# Tuning a minibinder against a Mucilaginibacter protein

The starting design was a helical minibinder of 77 residues, modelled against the viral A-type inclusion protein from Mucilaginibacter.

Target sequence: MNKLVYIAVSVLMLSACANAKKEEKVLQKEVLDSHEKVMANDEKAMINKMKLDTLIKKADSLKLNKQEAVELSNKLVYADEKMSDWMGKLSLDNSGKNHDDIMKYWEAQKIQVKQIDSMLVDATAQSEAYLQKNVKK

Starting binder: SLYEIVREFSREIIALAAKKGEPLDILRRELGKVTEEARRYGENVDRESLKRRLEALGETVRDKDVAFAIKVLTSEV

Structure prediction before any mutation:
Amino acid sequence: MNKLVYIAVSVLMLSACANAKKEEKVLQKEVLDSHEKVMANDEKAMINKMKLDTLIKKADSLKLNKQEAVELSNKLVYADEKMSDWMGKLSLDNSGKNHDDIMKYWEAQKIQVKQIDSMLVDATAQSEAYLQKNVKK
Amino acid sequence: SLYEIVREFSREIIALAAKKGEPLDILRRELGKVTEEARRYGENVDRESLKRRLEALGETVRDKDVAFAIKVLTSEV
């Protein structure tokens, strides 16, 4: 009985370690997949920033109030800079942390990448509305 | 395997770099060297050496998305 119990506990411990690492990889993949969506939204944001910069250069000849265009361009740049900062600071080597700390880290990154996505989407929507109002006249 | 991971990530990095207008010559050369070393040595490869080479390569790219993709590959090595 005691030998079989020790063998069963050992097998359970090995399965738990494999499950913990799998759980970490699943969450990491979820965050990295979310980042791919953020990259696509950043591309849309930077297209609108380029359109705004063109309008800003032509503002006097088009008799536009360039202040709103500048503010929207700054929002787009700010969101892009937050994405760049996040990508630069992201730690992909967490081998020095235990399972719980690795999970906490990736849960925090999941929240941050969603916040960055929201900033990009919001700035893009606001700039798109401005461009539609001011480009076709 | 490490070789398969490095090979597939390198292909994706080159495709992304082409889309972004990042210069391809250095990327193809350096990623090719890393891929060939992973193929040749398999599990015996000096992973720290590959990581350092990938980190140095990532510091040379201008596009943030290409740099991030190299960072992700480095983490798989």
């Amino acid at each position: 009985m005691n030998k079989l119990v020790y063998i069963a506990v050992s097998v359970l411990m090995l399965s738990a370690c494999a499950n913990a690492k799998k759980e970490e990889k699943v969450l990491q993949k979820e965050v990295l997949d979310s980042h791919e969506k953020v990259m696509a939204n950043d591309e849309k944001a930077m297209i609108n920033k380029m359109k705004l910069d063109t309008l800003i250069k032509k503002a006097d000849s088009l008799k536009l109030n360039k202040q709103e265009a500048v503010e929207l361009s700054n929002k787009l740049v700010y969101a892009d800079e937050k994405m760049s900062d996040w990508m630069g600071k992201l730690s992909l080597d967490n081998s020095g942390k235990n399972h719980d700390d690795i999970m906490k880290y990736w849960e925090a990154q999941k929240i941050q990448v969603k916040q960055i996505d929201s900033m990009l989407v919001d700035a893009t929507a606001q700039s798109e509305a401005y461009l539609q109002k001011n480009v076709k006249k | 395997s490490l070789y398969e991971i490095v090979r597939e990530f390198s292909r994706e990095i080159i495709a992304l770099a082409a889309k972004k207008g990042e210069p391809l010559d250095i990327l193809r050369r350096e990623l090719g060297k890393v891929t060939e070393e992973a193929r040749r040595y398999g599990e015996n490869v000096d992973r720290e050496s590959l990581k350092r080479r990938l980190e140095a390569l990532g510091e040379t790219v201008r596009d943030k998305d290409v740099a991030f993709a190299i960072k992700v590959l480095t983490s798989e090595v």

The binder rested mainly on its helix 4, where K64, D65, F68, K71, V72 and S75 faced the target's helices and an adjoining loop. From helix 1, K19 formed a salt bridge with target E43. Nothing was measured in a lab: every structure and outcome here was computed.

Each step altered the best design so far, called the parent sequence. Residues belong to the binder unless marked as the target's.

## The face of helix 4

The first step combined K64->R and K71->H. K64 had formed salt bridges with target D42 and D80, while K71 had hydrogen-bonded to the target backbone at M87, G88 and L90. The pair was expected to weaken the complex greatly. No reliable binding pose emerged, suggesting that at least one lysine mattered.

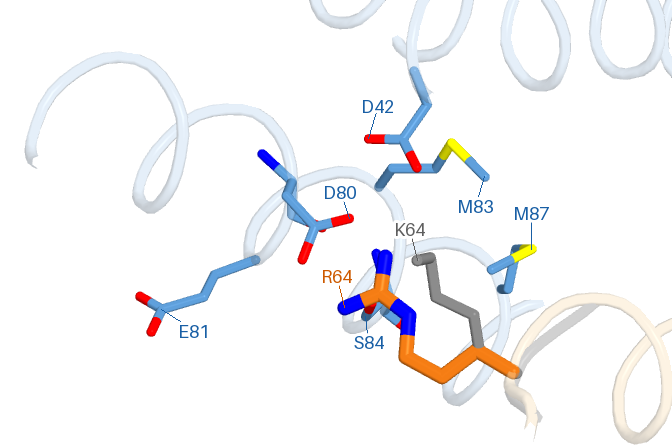
K64->R on the parent pose near target D42 and D80, with the old side chain gray, the new orange and target residues blue. Throughout, dashed lines are the polar contacts of just the one model drawn; the description keeps to bonds found in a majority of the models.

Next came F68->E and V72->Y. F68 had nestled among target L32, H35, W86, M87 and L90, and V72 had touched target L32. Modelled with the target, the variant seemed a far weaker binder. Its placement was uncertain, perhaps because glutamate brought charge into a largely nonpolar patch or tyrosine crowded it.

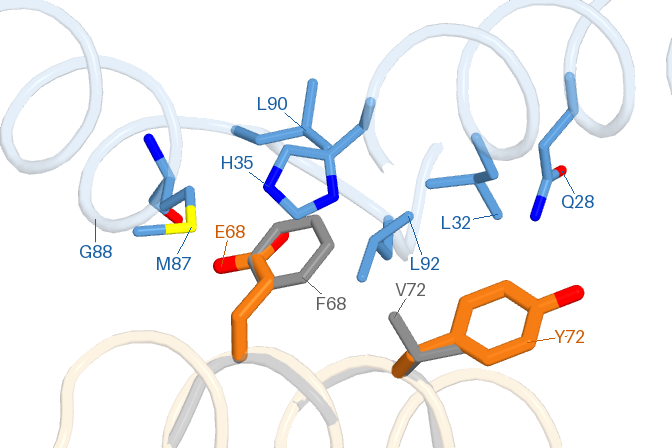
F68->E and V72->Y on the parent pose near target L32, H35 and M87.

K19->S and K71->Q replaced the lysines that met target E43 and the target backbone. The predicted consequence was greatly weakened binding. The variant could not be placed with confidence. Both replacements were shorter and neutral, so lost reach or charge may have been responsible.

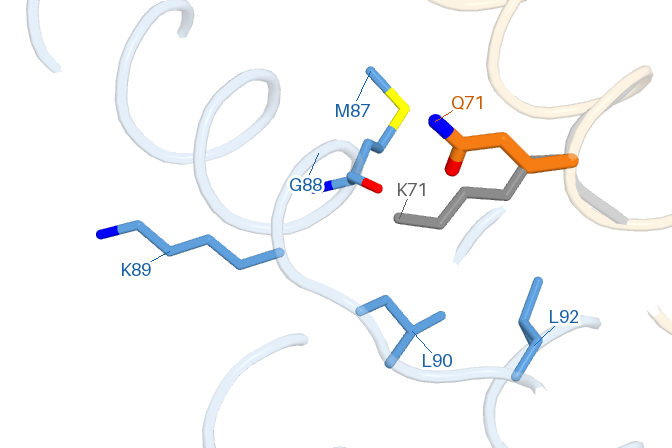
K71->Q on the parent pose near target M87, G88 and L90.

K71->Q was then paired with V72->M, changing the backbone-binding lysine and the valine against target L32. This was expected to leave the complex much weaker. Again no dependable pose appeared. The shared glutamine was a natural suspect, although it was never tested alone.

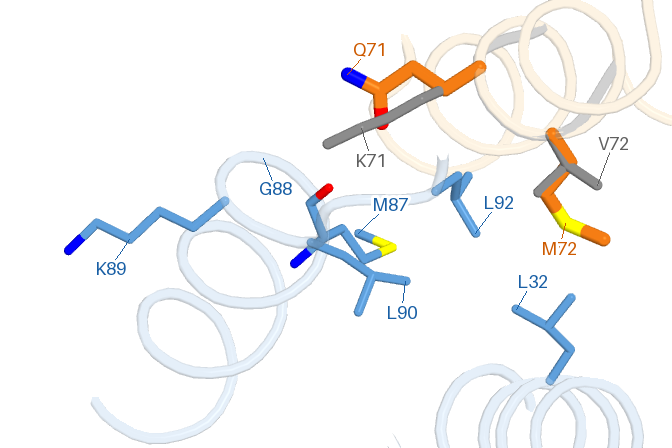
K71->Q and V72->M on the parent pose near target L32, L90 and L92.

## Around target M39 and M87

S49->A and D65->Y came together. S49, on helix 3, had no lasting target contact, and D65 had touched only target M39. The modelled variant appeared to bind far more strongly and became the parent sequence.

A49 remained out of contact, but Y65 lay against target H35, M39, D42, M83 and M87 and hydrogen-bonded to target D42. K20 gained a salt bridge to target E43, and K64 gained hydrogen bonds to the target's S84 and D80 backbone, while F68 lost target W86. Filling a methionine-rich surface and removing a negative charge near target D42 plausibly helped, though neither substitution was isolated.

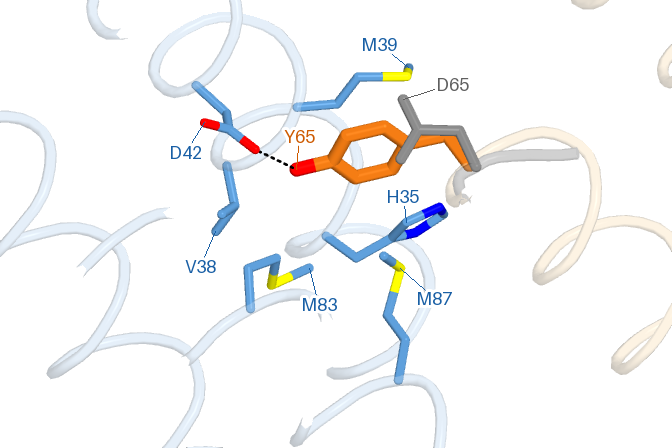
D65->Y among target H35, M39, D42, M83 and M87.

On this new parent sequence, K20->R and K64->M changed the lysine at target M39 and E43 and the one between target D42 and D80. The computed consequence was a large loss of binding. No convincing pose was found, possibly because methionine could not pair with the acids.

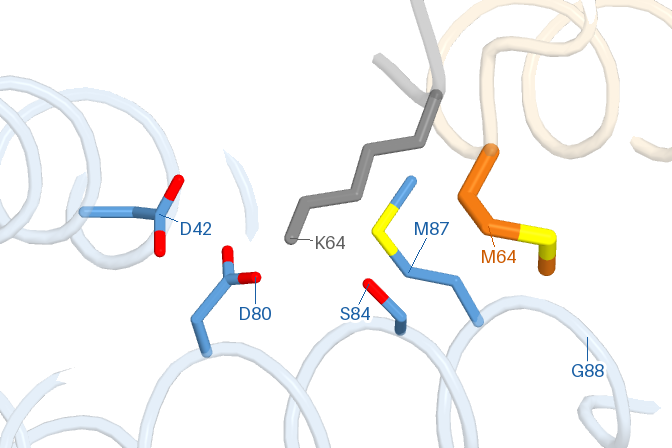
K64->M near target D42, D80 and S84.

K64->D and K71->P altered that same bridging lysine and the one holding the target backbone. They were expected to weaken the complex severely. The binder found no settled position. Aspartate probably repelled the target's acids, and proline may have distorted helix 4.

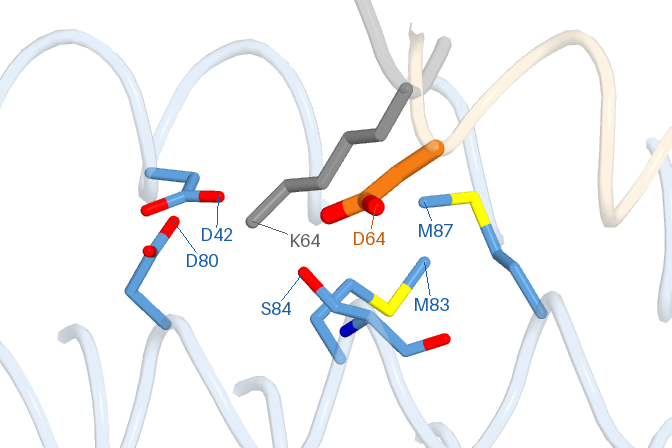
K64->D on the parent pose near target D42 and D80.

The following step joined K20->R, at target M39 and E43, with K71->W, at the target's backbone and L92. In the modelled complex, this variant looked a much weaker binder. R20 kept target M39 but lost the salt bridge, while W71 leaned on target L90, S91 and L92 without the backbone hydrogen bonds. Packing apparently could not make up for the missing polar contacts.

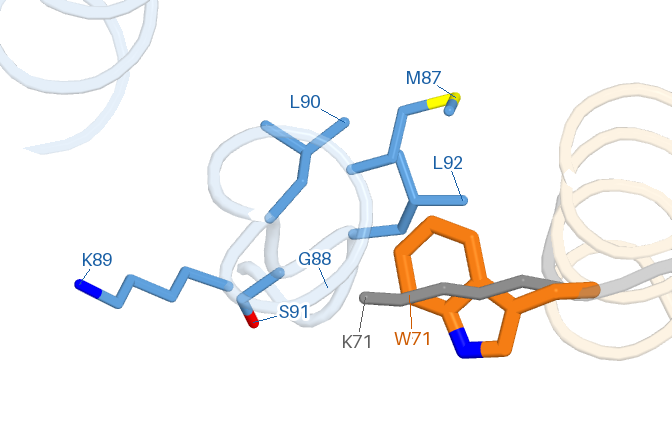
K71->W beside target L90, S91 and L92.

L16->P and Y65->F changed residues that both touched target M39, with Y65 also bonding to target D42. The predicted result was sharply weakened binding. No trustworthy pose remained. Proline may have disrupted helix 1, so the cost of removing the tyrosine hydroxyl could not be read separately.

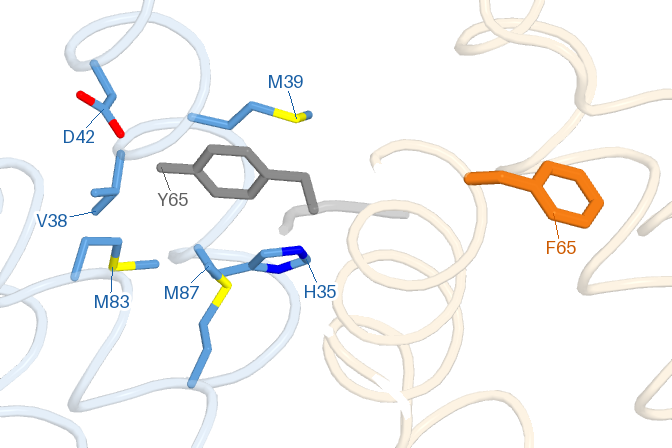
Y65->F on the parent pose near target M39 and D42.

## Target E43 and the loop at target L92

Y3->E and K19->R changed helix 1 residues that had no steady target contact in the parent sequence. They were expected to strengthen the complex, and both were carried forward. E3 made no lasting contact, whereas R19 formed a salt bridge with target E43. Arginine's long reach and broad charged group may have suited that glutamate, although E3 could also have contributed.

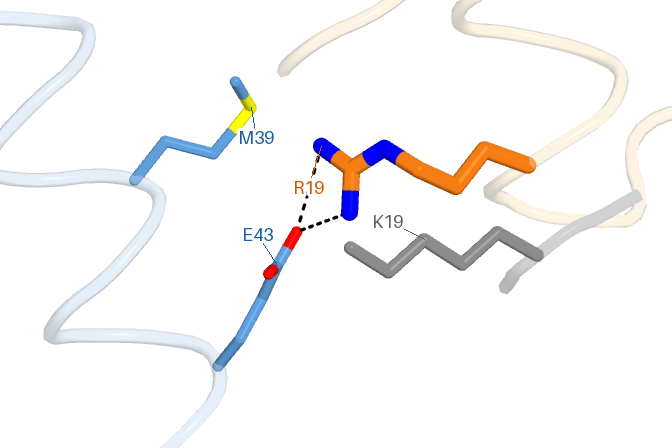
K19->R near target M39 and E43.

K64->L and S75->G replaced the partner of target D42 and D80 and the serine resting on target L92. When modelled, the variant seemed to bind far less well. Its pose was unresolved. Leucine could form no salt bridges, and glycine may have loosened the end of the helix.

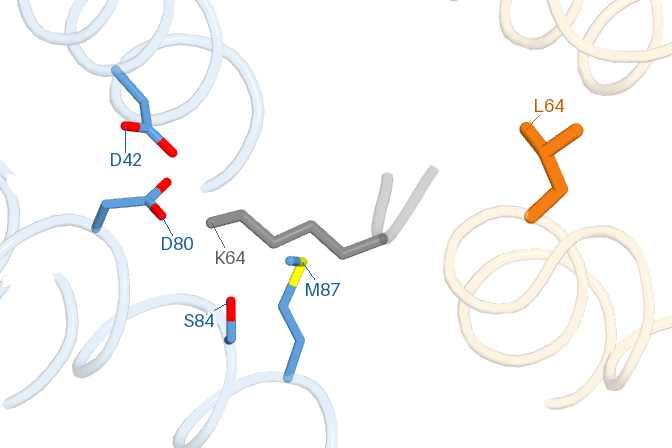
K64->L on the parent pose near target D42 and D80.

A69->I and K71->L paired a position without steady contact with the backbone-binding lysine. The predicted consequence was weakened binding, though less drastically than in other steps involving K71. I69 grazed target H35, and L71 kept only target L92.

Elsewhere, K64 gained target M83 but lost its bond to the target's D80 backbone, F68 regained target W86, and Y65 lost target H35. E12 also came near the like-charged target E36. Lost hydrogen bonds and that repulsion may have outweighed the added packing.

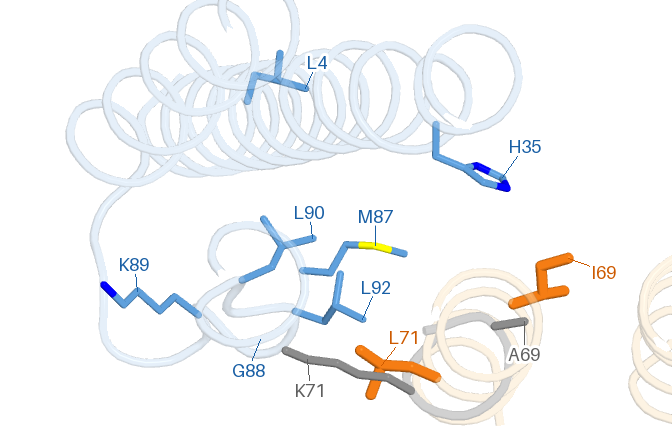
K71->L and A69->I near target H35, L90 and L92.

A69->I was next combined with Y65->L, replacing the ring that spanned target H35, M39, D42, M83 and M87. The complex was expected to become far weaker. No reliable pose emerged. Since I69 had allowed one in the previous step, the leucine seemed the likelier cause.

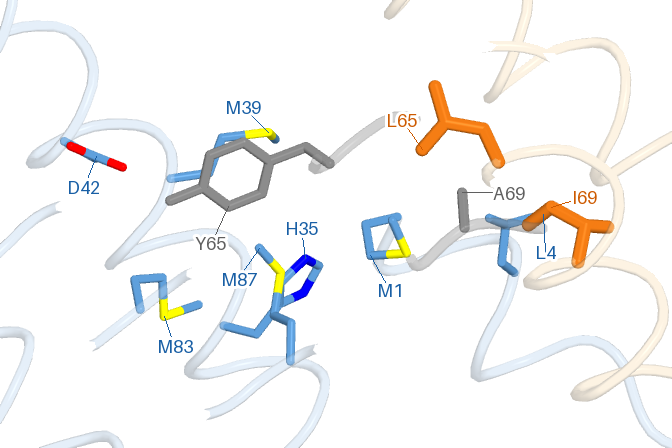
Y65->L and A69->I on the parent pose near target H35, M39 and D42.

R19->W and K71->R changed the partners of target E43 and the target backbone. The variant, modelled in complex, appeared much weaker as a binder. W19 hydrogen-bonded to target E43 in place of the salt bridge, and R71 kept target M87, L90 and L92 but lost target G88. Because L71 had shed more bonds in a milder decline, the lost charge at position 19 may have mattered.

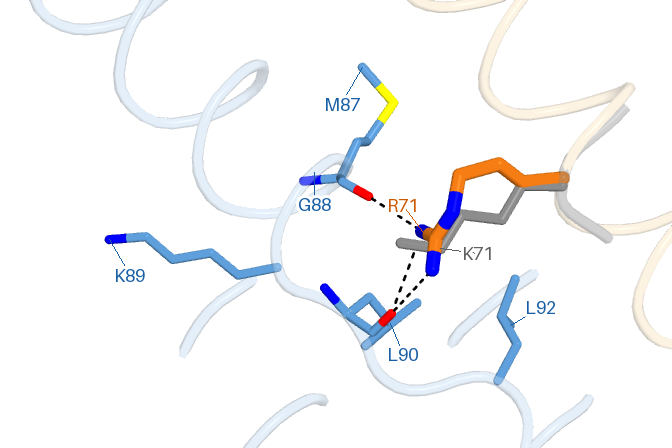
K71->R beside target M87, G88, L90 and L92.

## The rim and the central patch

F9->L and E12->S altered helix 1 residues with no persistent target contact. The computed consequence was roughly preserved binding, and the parent sequence was retained. Neither new residue engaged the target, which probably explained the indifference.

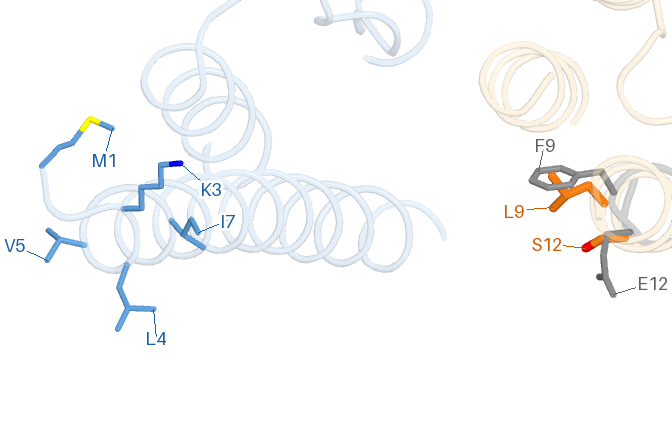
E12->S and F9->L with target M1, K3, L4, V5 and I7.

K20->W and F68->L replaced the lysine at target M39 and E43 and the ring among target L32, H35, M87 and L90. They were expected to weaken the complex greatly. The binder could not be positioned reliably, perhaps through lost charge, poorer filling of the nonpolar patch, or both.

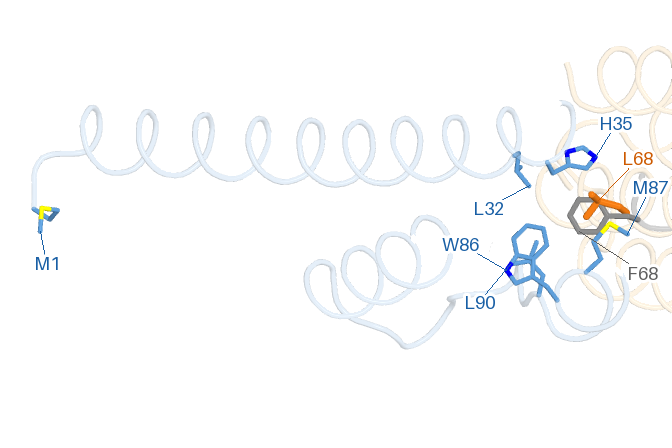
F68->L among target L32, H35, M87 and L90.

F9->Y, at a position without steady contact, accompanied K64->R, between target D42 and D80. The modelled variant seemed a far weaker binder. Y9 stayed out of contact. R64 kept the salt bridge to target D80 and touched target S84, but lost target D42 and M87 and the lysine's hydrogen bonds. Positive charge alone appeared insufficient here, perhaps because only lysine's compact tip fitted between the acids.

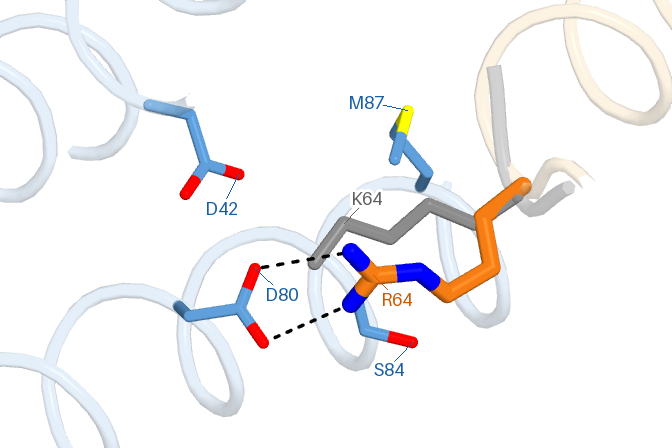
K64->R near target D42, D80, S84 and M87.

S1->N and E76->L changed residues at opposite ends of the chain, neither in lasting contact with the target. The predicted consequence was weakened binding. The replacements made no steady contacts either, so the interface did not explain the result.

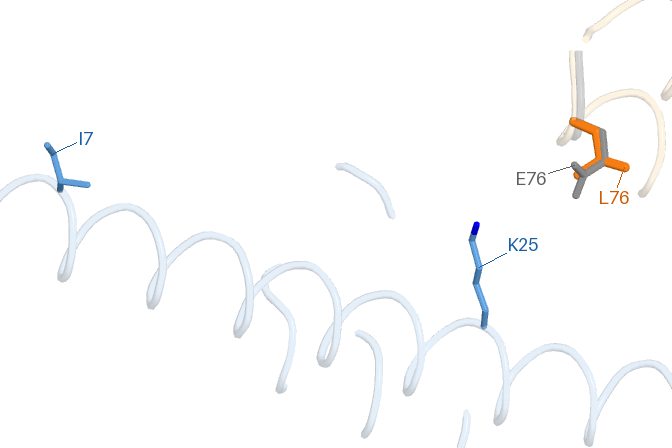
E76->L with target I7 and K25.

E12->D shortened a side chain without a steady partner, while F68->M replaced the ring against target L32, H35, M87 and L90. The pair was expected to weaken the complex severely. No dependable pose was found. Flexible methionine may have been a poor stand-in for a flat ring, though aspartate could also have destabilized helix 1.

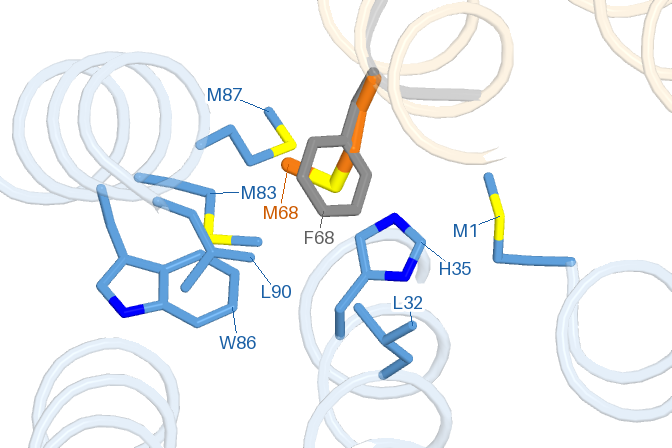
F68->M on the parent pose near target L32, H35, M87 and L90.

## The whole interface

The best design carried Y3->E, K19->R, S49->A and D65->Y. Its interface was modelled with confidence, and it was predicted to bind far better than the start.

Final binder: SLEEIVREFSREIIALAARKGEPLDILRRELGKVTEEARRYGENVDREALKRRLEALGETVRDKYVAFAIKVLTSEV

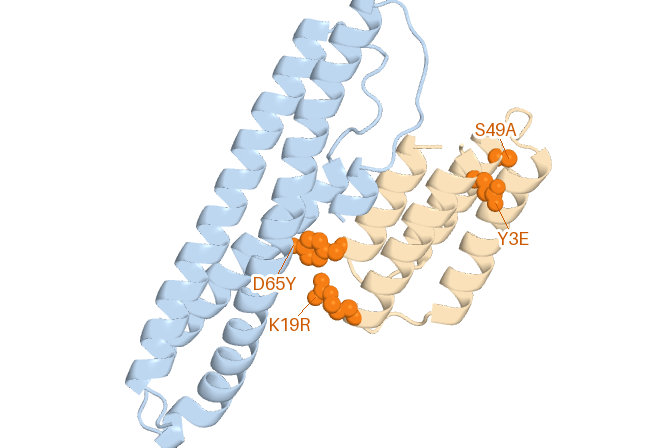
The final complex, with the target pale blue, the binder pale orange and side chains that differ from the start as orange spheres.

The predictions favored an aromatic center on helix 4, flanked by lysines. Y65 covered the target's methionines and bonded to target D42, while F68 filled the patch around target L32 and M87. K64 joined target D42 and D80, and K71 held the target backbone near L90. The smaller V72 and S75 rested on target leucines. On helix 1, the favored design placed nonpolar L16 against target M39 and positive R19 and K20 beside target E43.

Because substitutions came in pairs, individual roles remained inferences. Within that limit, the predictions favored keeping both rings, avoiding proline in the contacting helices, and leaving K64 and K71 as lysines, even when arginine offered the same charge.